# Mutational analysis of a minibinder against an EfeO-type cupredoxin-like protein

Target, an EfeO-type cupredoxin-like domain-containing protein from a Gemmatimonadota bacterium: MRPRYLTALAALTCVLAAGACERSDPELQPDDLLRDSLGLGDADRVHTVRISTEADRERAEPATVEIVPGDLVQFMTEDRRPHTVAFLMDSLPDAEAAFLRGGAQEGSPPLVDPESRFLVSFRDAPEGRYPFVVEGTGEAARGVVVVAPPQGRR

Starting 68-residue minibinder: MFSKKKIKRAFKRFRKRYGEDWKLLIRKVSTEEFKNWLYEVIFYREEGGEIVEKIIFYVPYDEKSRLQ

The predicted pose of the binder on its target:
């Protein structure tokens, strides 16, 4: 049985804040596949980066992903070409690099099937920039995940 | 947070909704470059010995995340 302080701290506060924040971002709701396959729900926020090879170049769309701590990012392939996604670990400050290493999230194996999804959790992530590279059969492409505080920081 | 137990529980509901001919494969896979482990999670359906539908996720392998 969970203590009441956890209910008051997490459940009531989360309901108020989650109701405002999560319901204002419908495009970040997990799709039916994520819900049915991985058990994600309304409290999860998922940003999608689509990956393909176009005109002999790798493509990450969007190339800049702005998230808050706790969000998920899914890298999803759209073609049958092989792709890898890797964060540029040598370009990261120590805290950010340690975060990715601690979660075993530095990069994907080769993603060789269309609609393969590599998921990265930014739970407890330091704020900052997390550059990544997409490699495949084309010229490599770069992008960045930007972890910033919730809008209320202003 | 991803765990084998959570994924298997979700797959039970998935089969109930989408059909009993769906199957689950979970494998631990590594990347040589980062010396890390990920779960490769495959939901697949076969017809006549051929895979006709496949859903693939790569999710973090984290022993601490086994809380759920």

The binder's third strand paired with the target backbone at R117 and L119. Its side chains faced target L33, L34, S37 and L38 on one side, and P109, L111 and F118 on the other. The binder's helix met target D36, while its other strands and a loop reached target A104 to P109.

All structures and binding effects were computed, not measured. Each mutant was built on, and compared with, the current lead, initially the starting design.

## Y58D and Y61G

Introducing Y58D and Y61G was predicted to weaken binding. Binder Y58, on the pairing strand, had rested against target P109, L111 and F118, whereas Y61 had no stable contact. The mutant could not be placed reliably. A short, charged aspartate probably suited that nonpolar patch poorly, although glycine may have contributed.

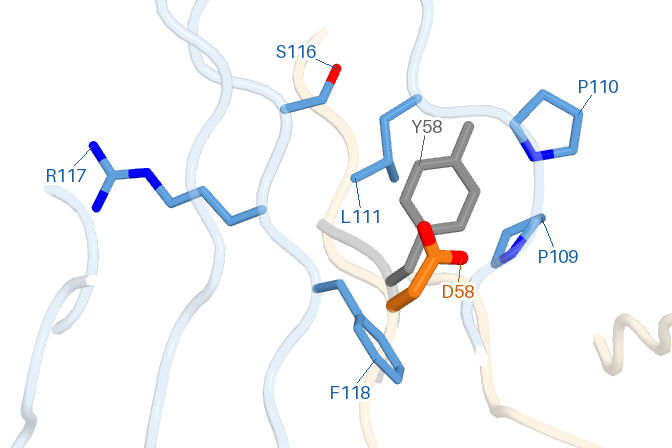
Y58D near target P109, L111 and F118, with the old side chain gray, the new one orange and target residues blue. Each close-up shows one of several predicted models, with close polar atoms joined by dashes; the text counts only contacts that most of the models share.

## A10V and Y61A

Against the current lead, the A10V/Y61A mutant roughly tied on predicted affinity. In the binder's helix, valine extended alanine's contact with target L38 to S37 and G39, without evident benefit. Loop position 61 stayed off the target, suggesting that its ring was dispensable.

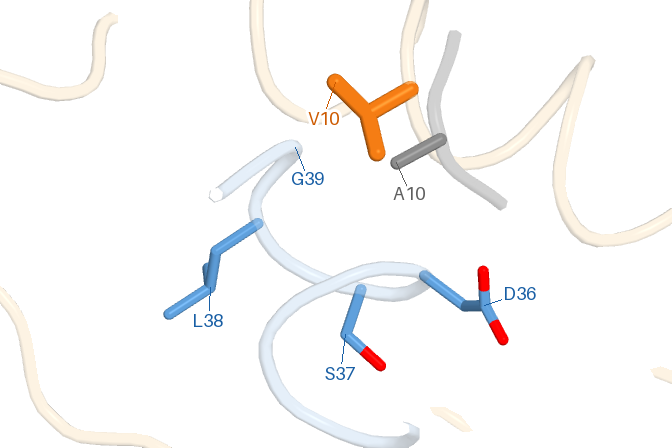
A10V beside target S37, L38 and G39.

## M1Q and R17T

The computed binding outlook for M1Q with R17T was neutral. Either residue at the binder's N-terminus only grazed target R123. Threonine in the helix gave up R17's salt bridge to target D36, so this exposed charge pair seemed to contribute little. The lead was unchanged.

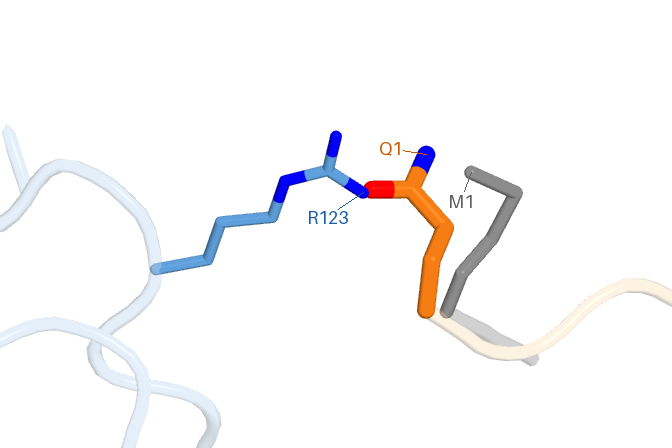
M1Q near target R123.

## R17K and V59L

With R17K and V59L, modelled binding appeared enhanced, and the mutant became the current lead. Binder K17 kept the salt bridge to target D36. On the pairing strand, V59 had touched only target L119, while the longer leucine also reached target L38, plausibly filling nonpolar space between them.

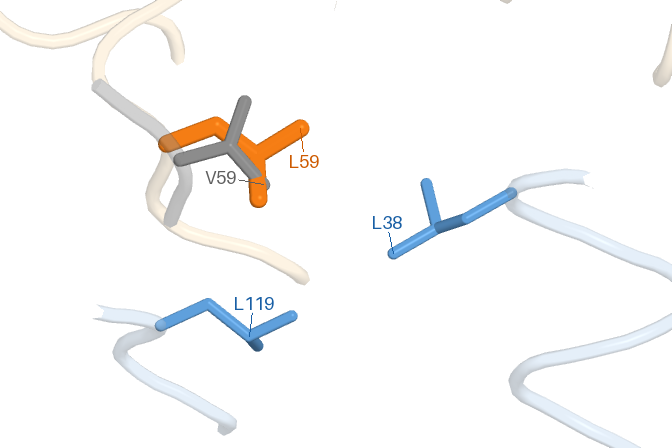
V59L with target L38 and L119.

## K17R and F34K

Introducing K17R and F34K was expected to weaken binding. Arginine preserved the salt bridge to target D36. Binder loop residue F34 had lain against target A86, E106 and G107, but lysine found no lasting contact. Binder T31 also lost target P109, while M1 gained target L72. Losing the aromatic ring was the likelier cause, though it was not isolated.

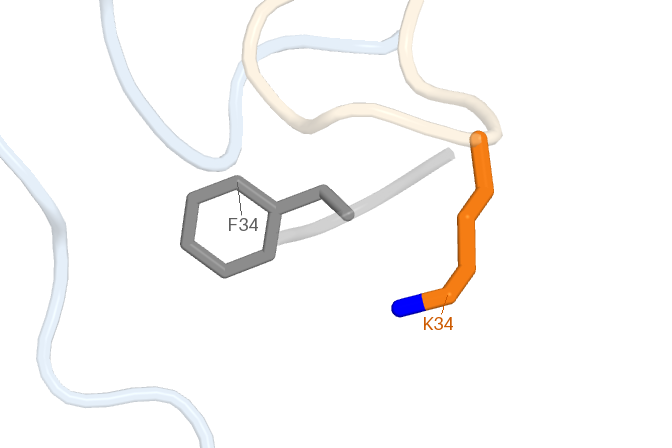
F34K, with the old binder laid onto the new pose and no target residue close enough to draw.

## L59V

The L59V mutant lost to the current lead on predicted affinity. Valine retained target L119 but no longer reached target L38. Because binder K17 stayed in place, this reversion isolated position 59 and supported leucine as the source of the earlier gain.

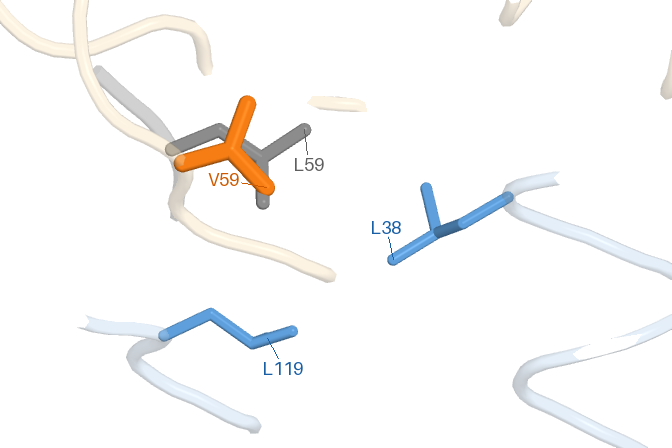
L59V with target L38 and L119.

## W37P

For W37P, the predicted binding outlook was neutral. Tryptophan and proline, in the binder's second strand, both merely brushed target A104. Binder N36 gained a hydrogen bond to the backbone of target R101, while T31 lost target S108. These shifts may have offset each other, and the lead stood.

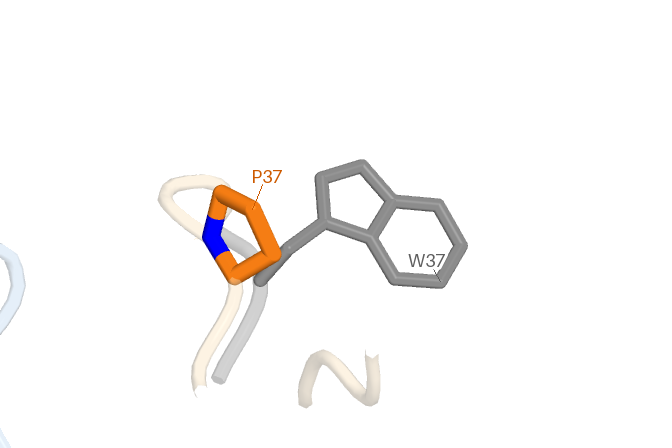
W37P, with no target residue close enough to draw.

## R66L

In the presence of R66L, computed binding appeared unaffected. Neither residue in the binder's C-terminal tail engaged the target consistently, which probably explained why removing the charge mattered little.

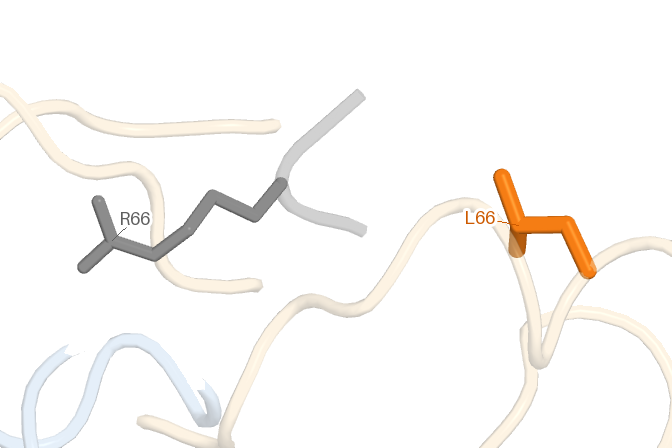
R66L, with the old binder laid onto the new pose and no target residue close enough to draw.

## V29A and F57Y

Introducing V29A and F57Y was predicted to improve binding greatly, and both were carried forward. On the pairing strand, Y57 kept phenylalanine's contacts with target L34, S37, L38 and R117, touched L119 and added a hydrogen bond to S37. Binder F14 also reached target S37, while A29 gave up a marginal contact with target P109. A hydroxyl finding a polar partner within a largely nonpolar site offered the best explanation, but neither mutation was tested alone.

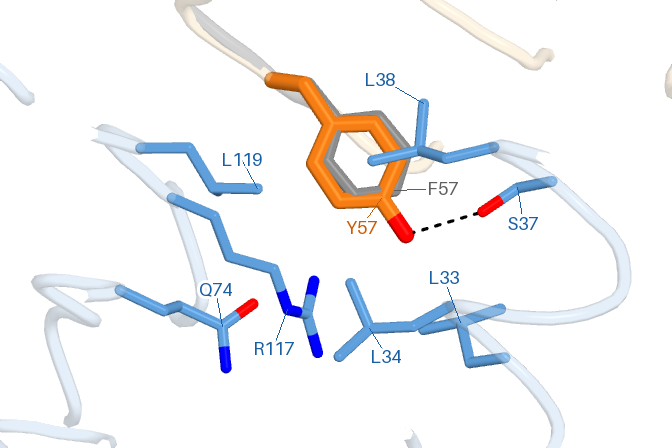
F57Y among target L34, S37, L38, R117 and L119.

## I55V and P60Y

The I55V/P60Y mutant fell far behind the current lead on predicted affinity. Binder V55 still met target L33. Just past the pairing strand, Y60 kept proline's contact with target Q105 and added G103. However, binder F34 and N36 lost their interactions with target E106, and M1 left target S121. The bulky ring may have disturbed the fit against the target loop.

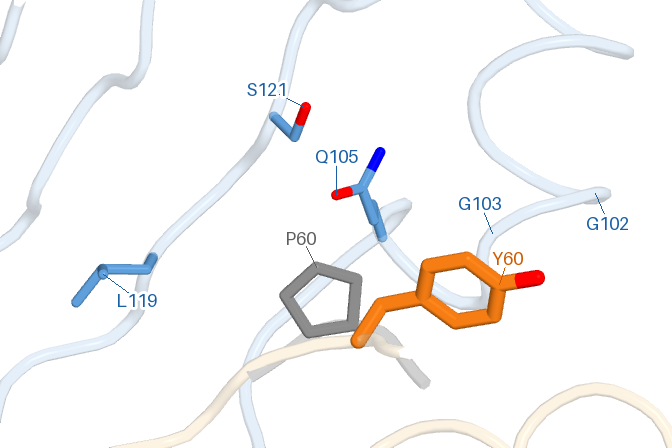
P60Y near target G103 and Q105.

## F43L and L59D

The computed outlook for F43L with L59D was strongly negative, and no dependable complex emerged. Binder F43, in the second strand, had covered target S37, and L59 had spanned target L38 and L119. Burying a carboxylate between leucines would be costly, though the smaller residue at 43 may have shared responsibility.

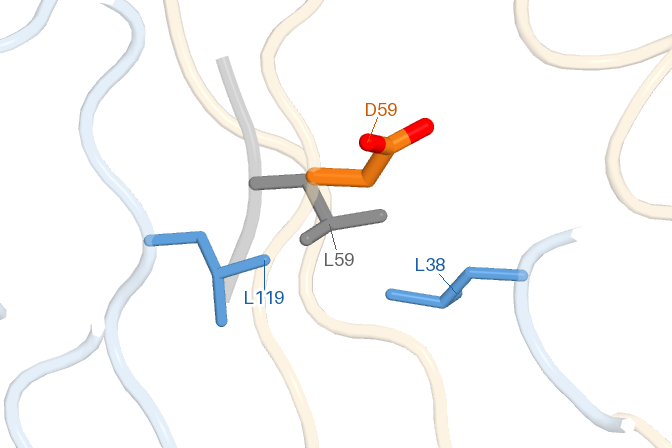
L59D laid onto the earlier design's pose, with target L38 and L119.

## K6Q and F43D

With K6Q and F43D, predicted binding appeared greatly diminished, and the binder's placement was again uncertain. Helix residue K6 had no regular target partner, so suspicion fell on losing F43's ring against target S37. Aspartate, a poor strand former, might also have destabilized the binder itself.

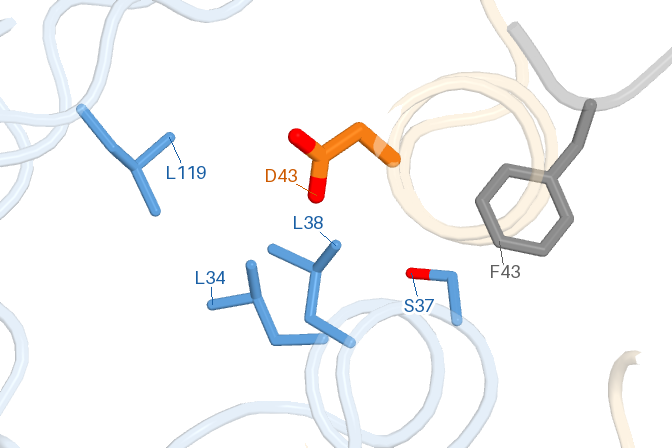
F43D laid onto the earlier design's pose, near target L34, S37 and L38.

## F2W and L38F

Introducing F2W and L38F was expected to weaken binding sharply. Near the binder's N-terminus, F2 had touched target L38, L40, L72 and L119, of which tryptophan kept only L38. In the second strand, binder F38 added target P109 to leucine's contact with F118. Binder K17 gained packing against target D36, and M1 lost target S121. Either larger ring may have fitted poorly.

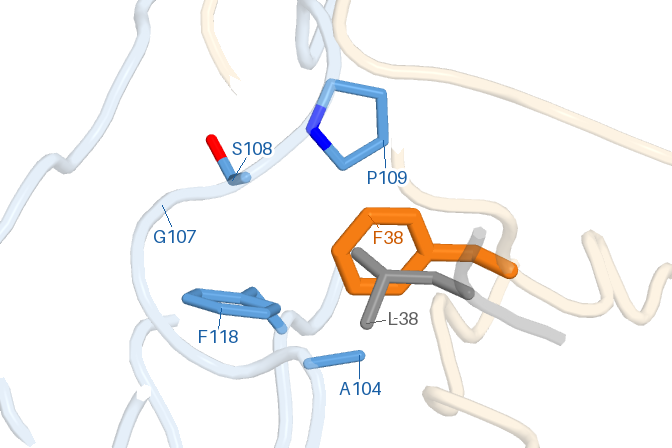
Binder L38F near target P109 and F118.

## L59V and P60Y

The L59V/P60Y mutant lost heavily to the current lead on predicted affinity and had no reliable bound arrangement. Binder L59 had contacted target L38 and L119, and P60 had met target Q105. Valine had already been unfavorable alone, and a second large drop involving Y60 suggested that tyrosine added to the penalty.

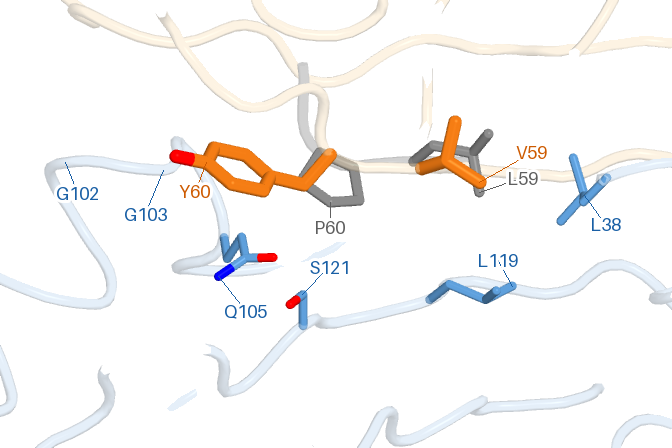
P60Y and L59V near target L38, G103, Q105 and L119.

## F34V and K54R

For F34V with K54R, the modelled binding outlook was strongly negative. On the pairing strand, R54 retained lysine's salt bridge to target D113. Binder V34 touched target P109 instead of A86, E106 and G107. Binder I7 gained target L38, and M1 lost target S121. Together with F34K, this suggested that position 34 needed a broad ring, with nonpolar character alone insufficient.

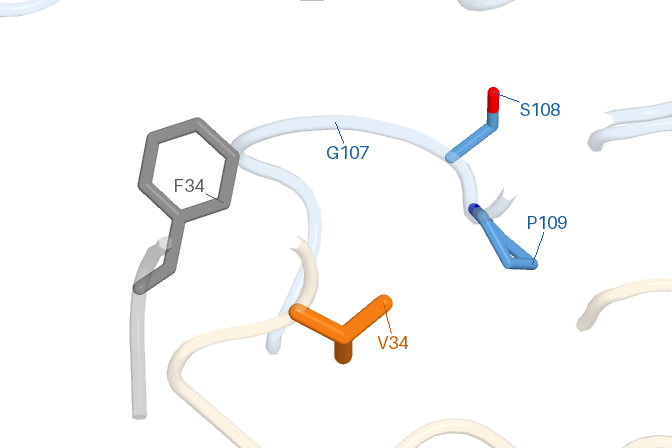
F34V near target G107, S108 and P109, with the old binder laid onto the new pose.

## S30T and L38I

In the presence of S30T and L38I, predicted binding appeared diminished. Binder position 30, in the first strand, still only skimmed target P109. Binder I38 kept target F118 and added P109, while M1 lost target S121. These contacts did not clearly explain the decline.

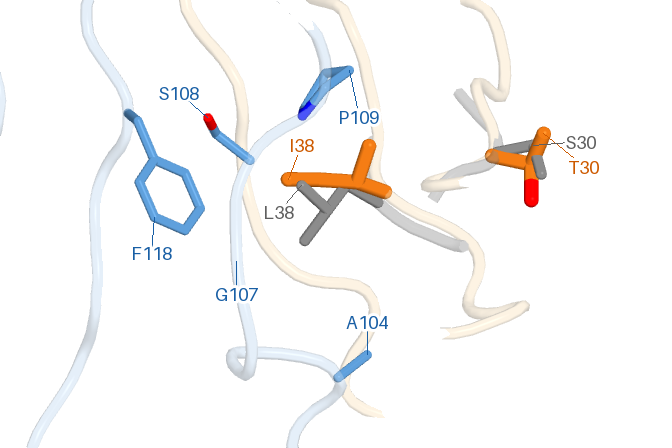
Binder L38I and S30T near target S108, P109 and F118.

## I56T and Y57F

Introducing I56T and Y57F was predicted to weaken binding greatly. Binder T56 kept the backbone pairing with target R117 and exchanged packing against D113 for a hydrogen bond. Binder F57 gained target L33 but lost L119 and the hydrogen bond to S37. Binder F14 also left target S37, and M1 left S121. This was consistent with an important tyrosine hydroxyl, although T56 confounded the comparison.

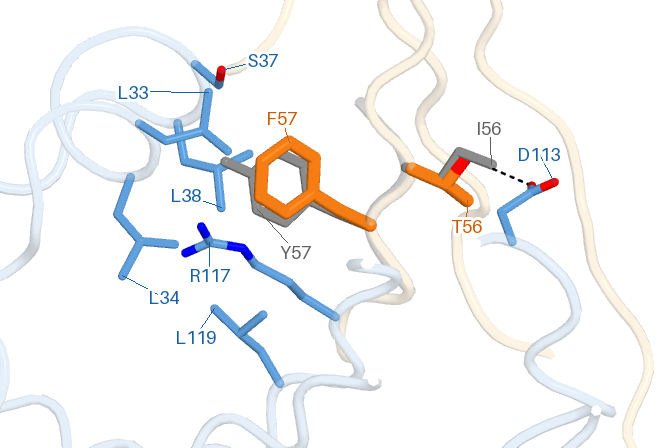
Y57F and I56T with target S37, D113, R117 and L119.

## T31V

The T31V mutant beat the current lead on predicted affinity and replaced it. In the binder's first strand, valine touched target S108 as threonine had. Binder F34 gained target M89, while M1 lost target S121. Exchanging a hydroxyl for a methyl group may have helped the neighboring F34 loop settle against the target.

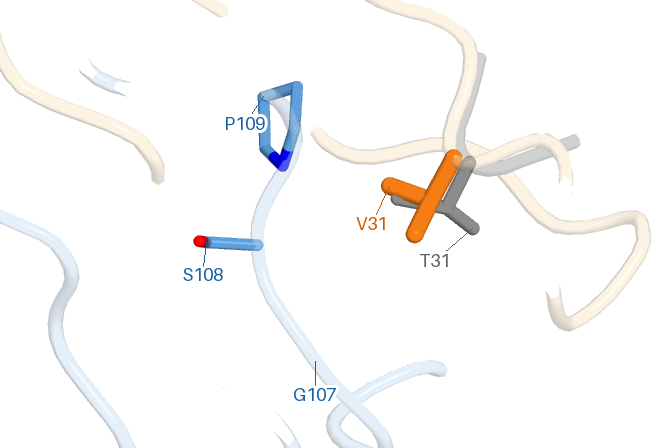
T31V near target G107, S108 and P109.

## R66Y

The computed binding outlook for R66Y was neutral, and it was not kept. Binder R66 had only fleetingly met target A104, and tyrosine formed no persistent contact. As with leucine, the tail seemed indifferent to the substitution.

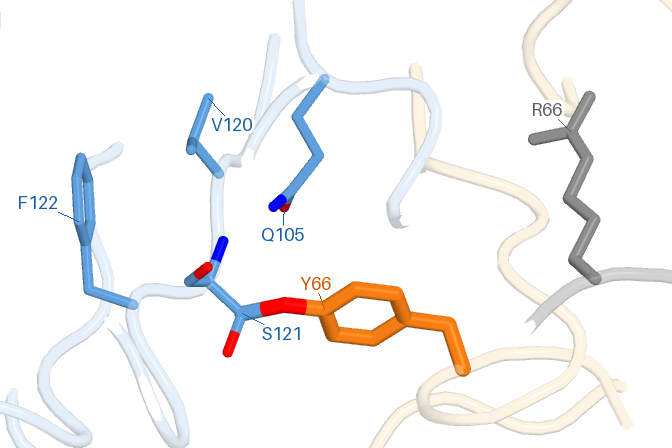
R66Y near target Q105, V120, S121 and F122, with the old binder laid onto the new pose.

## Final design

The best design overall carried R17K, V29A, T31V, F57Y and V59L: MFSKKKIKRAFKRFRKKYGEDWKLLIRKASVEEFKNWLYEVIFYREEGGEIVEKIIYYLPYDEKSRLQ

Its interface was modelled with confidence, and its predicted binding was far stronger than the starting design's.

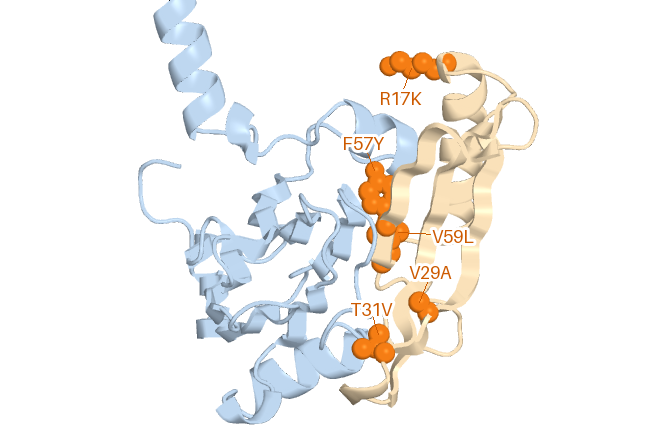
The final complex, with the target pale blue, the binder pale orange and side chains that differ from the start as orange spheres.

## What the target wants from a binder

The predictions favored a strand paired with target R117 and L119 through binder positions 56 and 58. Along it, they favored Y57 hydrogen-bonding to target S37, Y58 covering target P109, L111 and F118, and a leucine at 59 long enough to reach both target L38 and L119.

Around that strand, the preferred designs had binder F34 against target A86, M89, E106 and G107, nonpolar V31 by target S108, and F43 over target S37. They also retained binder F2, L38 and P60. Only L59 and V31 were supported by single mutations; the other preferences were inferred from pairs. Binder positions 1, 10, 17, 37, 61 and 66 appeared comparatively tolerant.

The predictions argued against aspartate at binder positions 43, 58 and 59, removing the ring at 34, and larger rings at 2, 38 or 60. An added contact was no guarantee of stronger predicted binding, and side chains that fitted the existing surface fared best.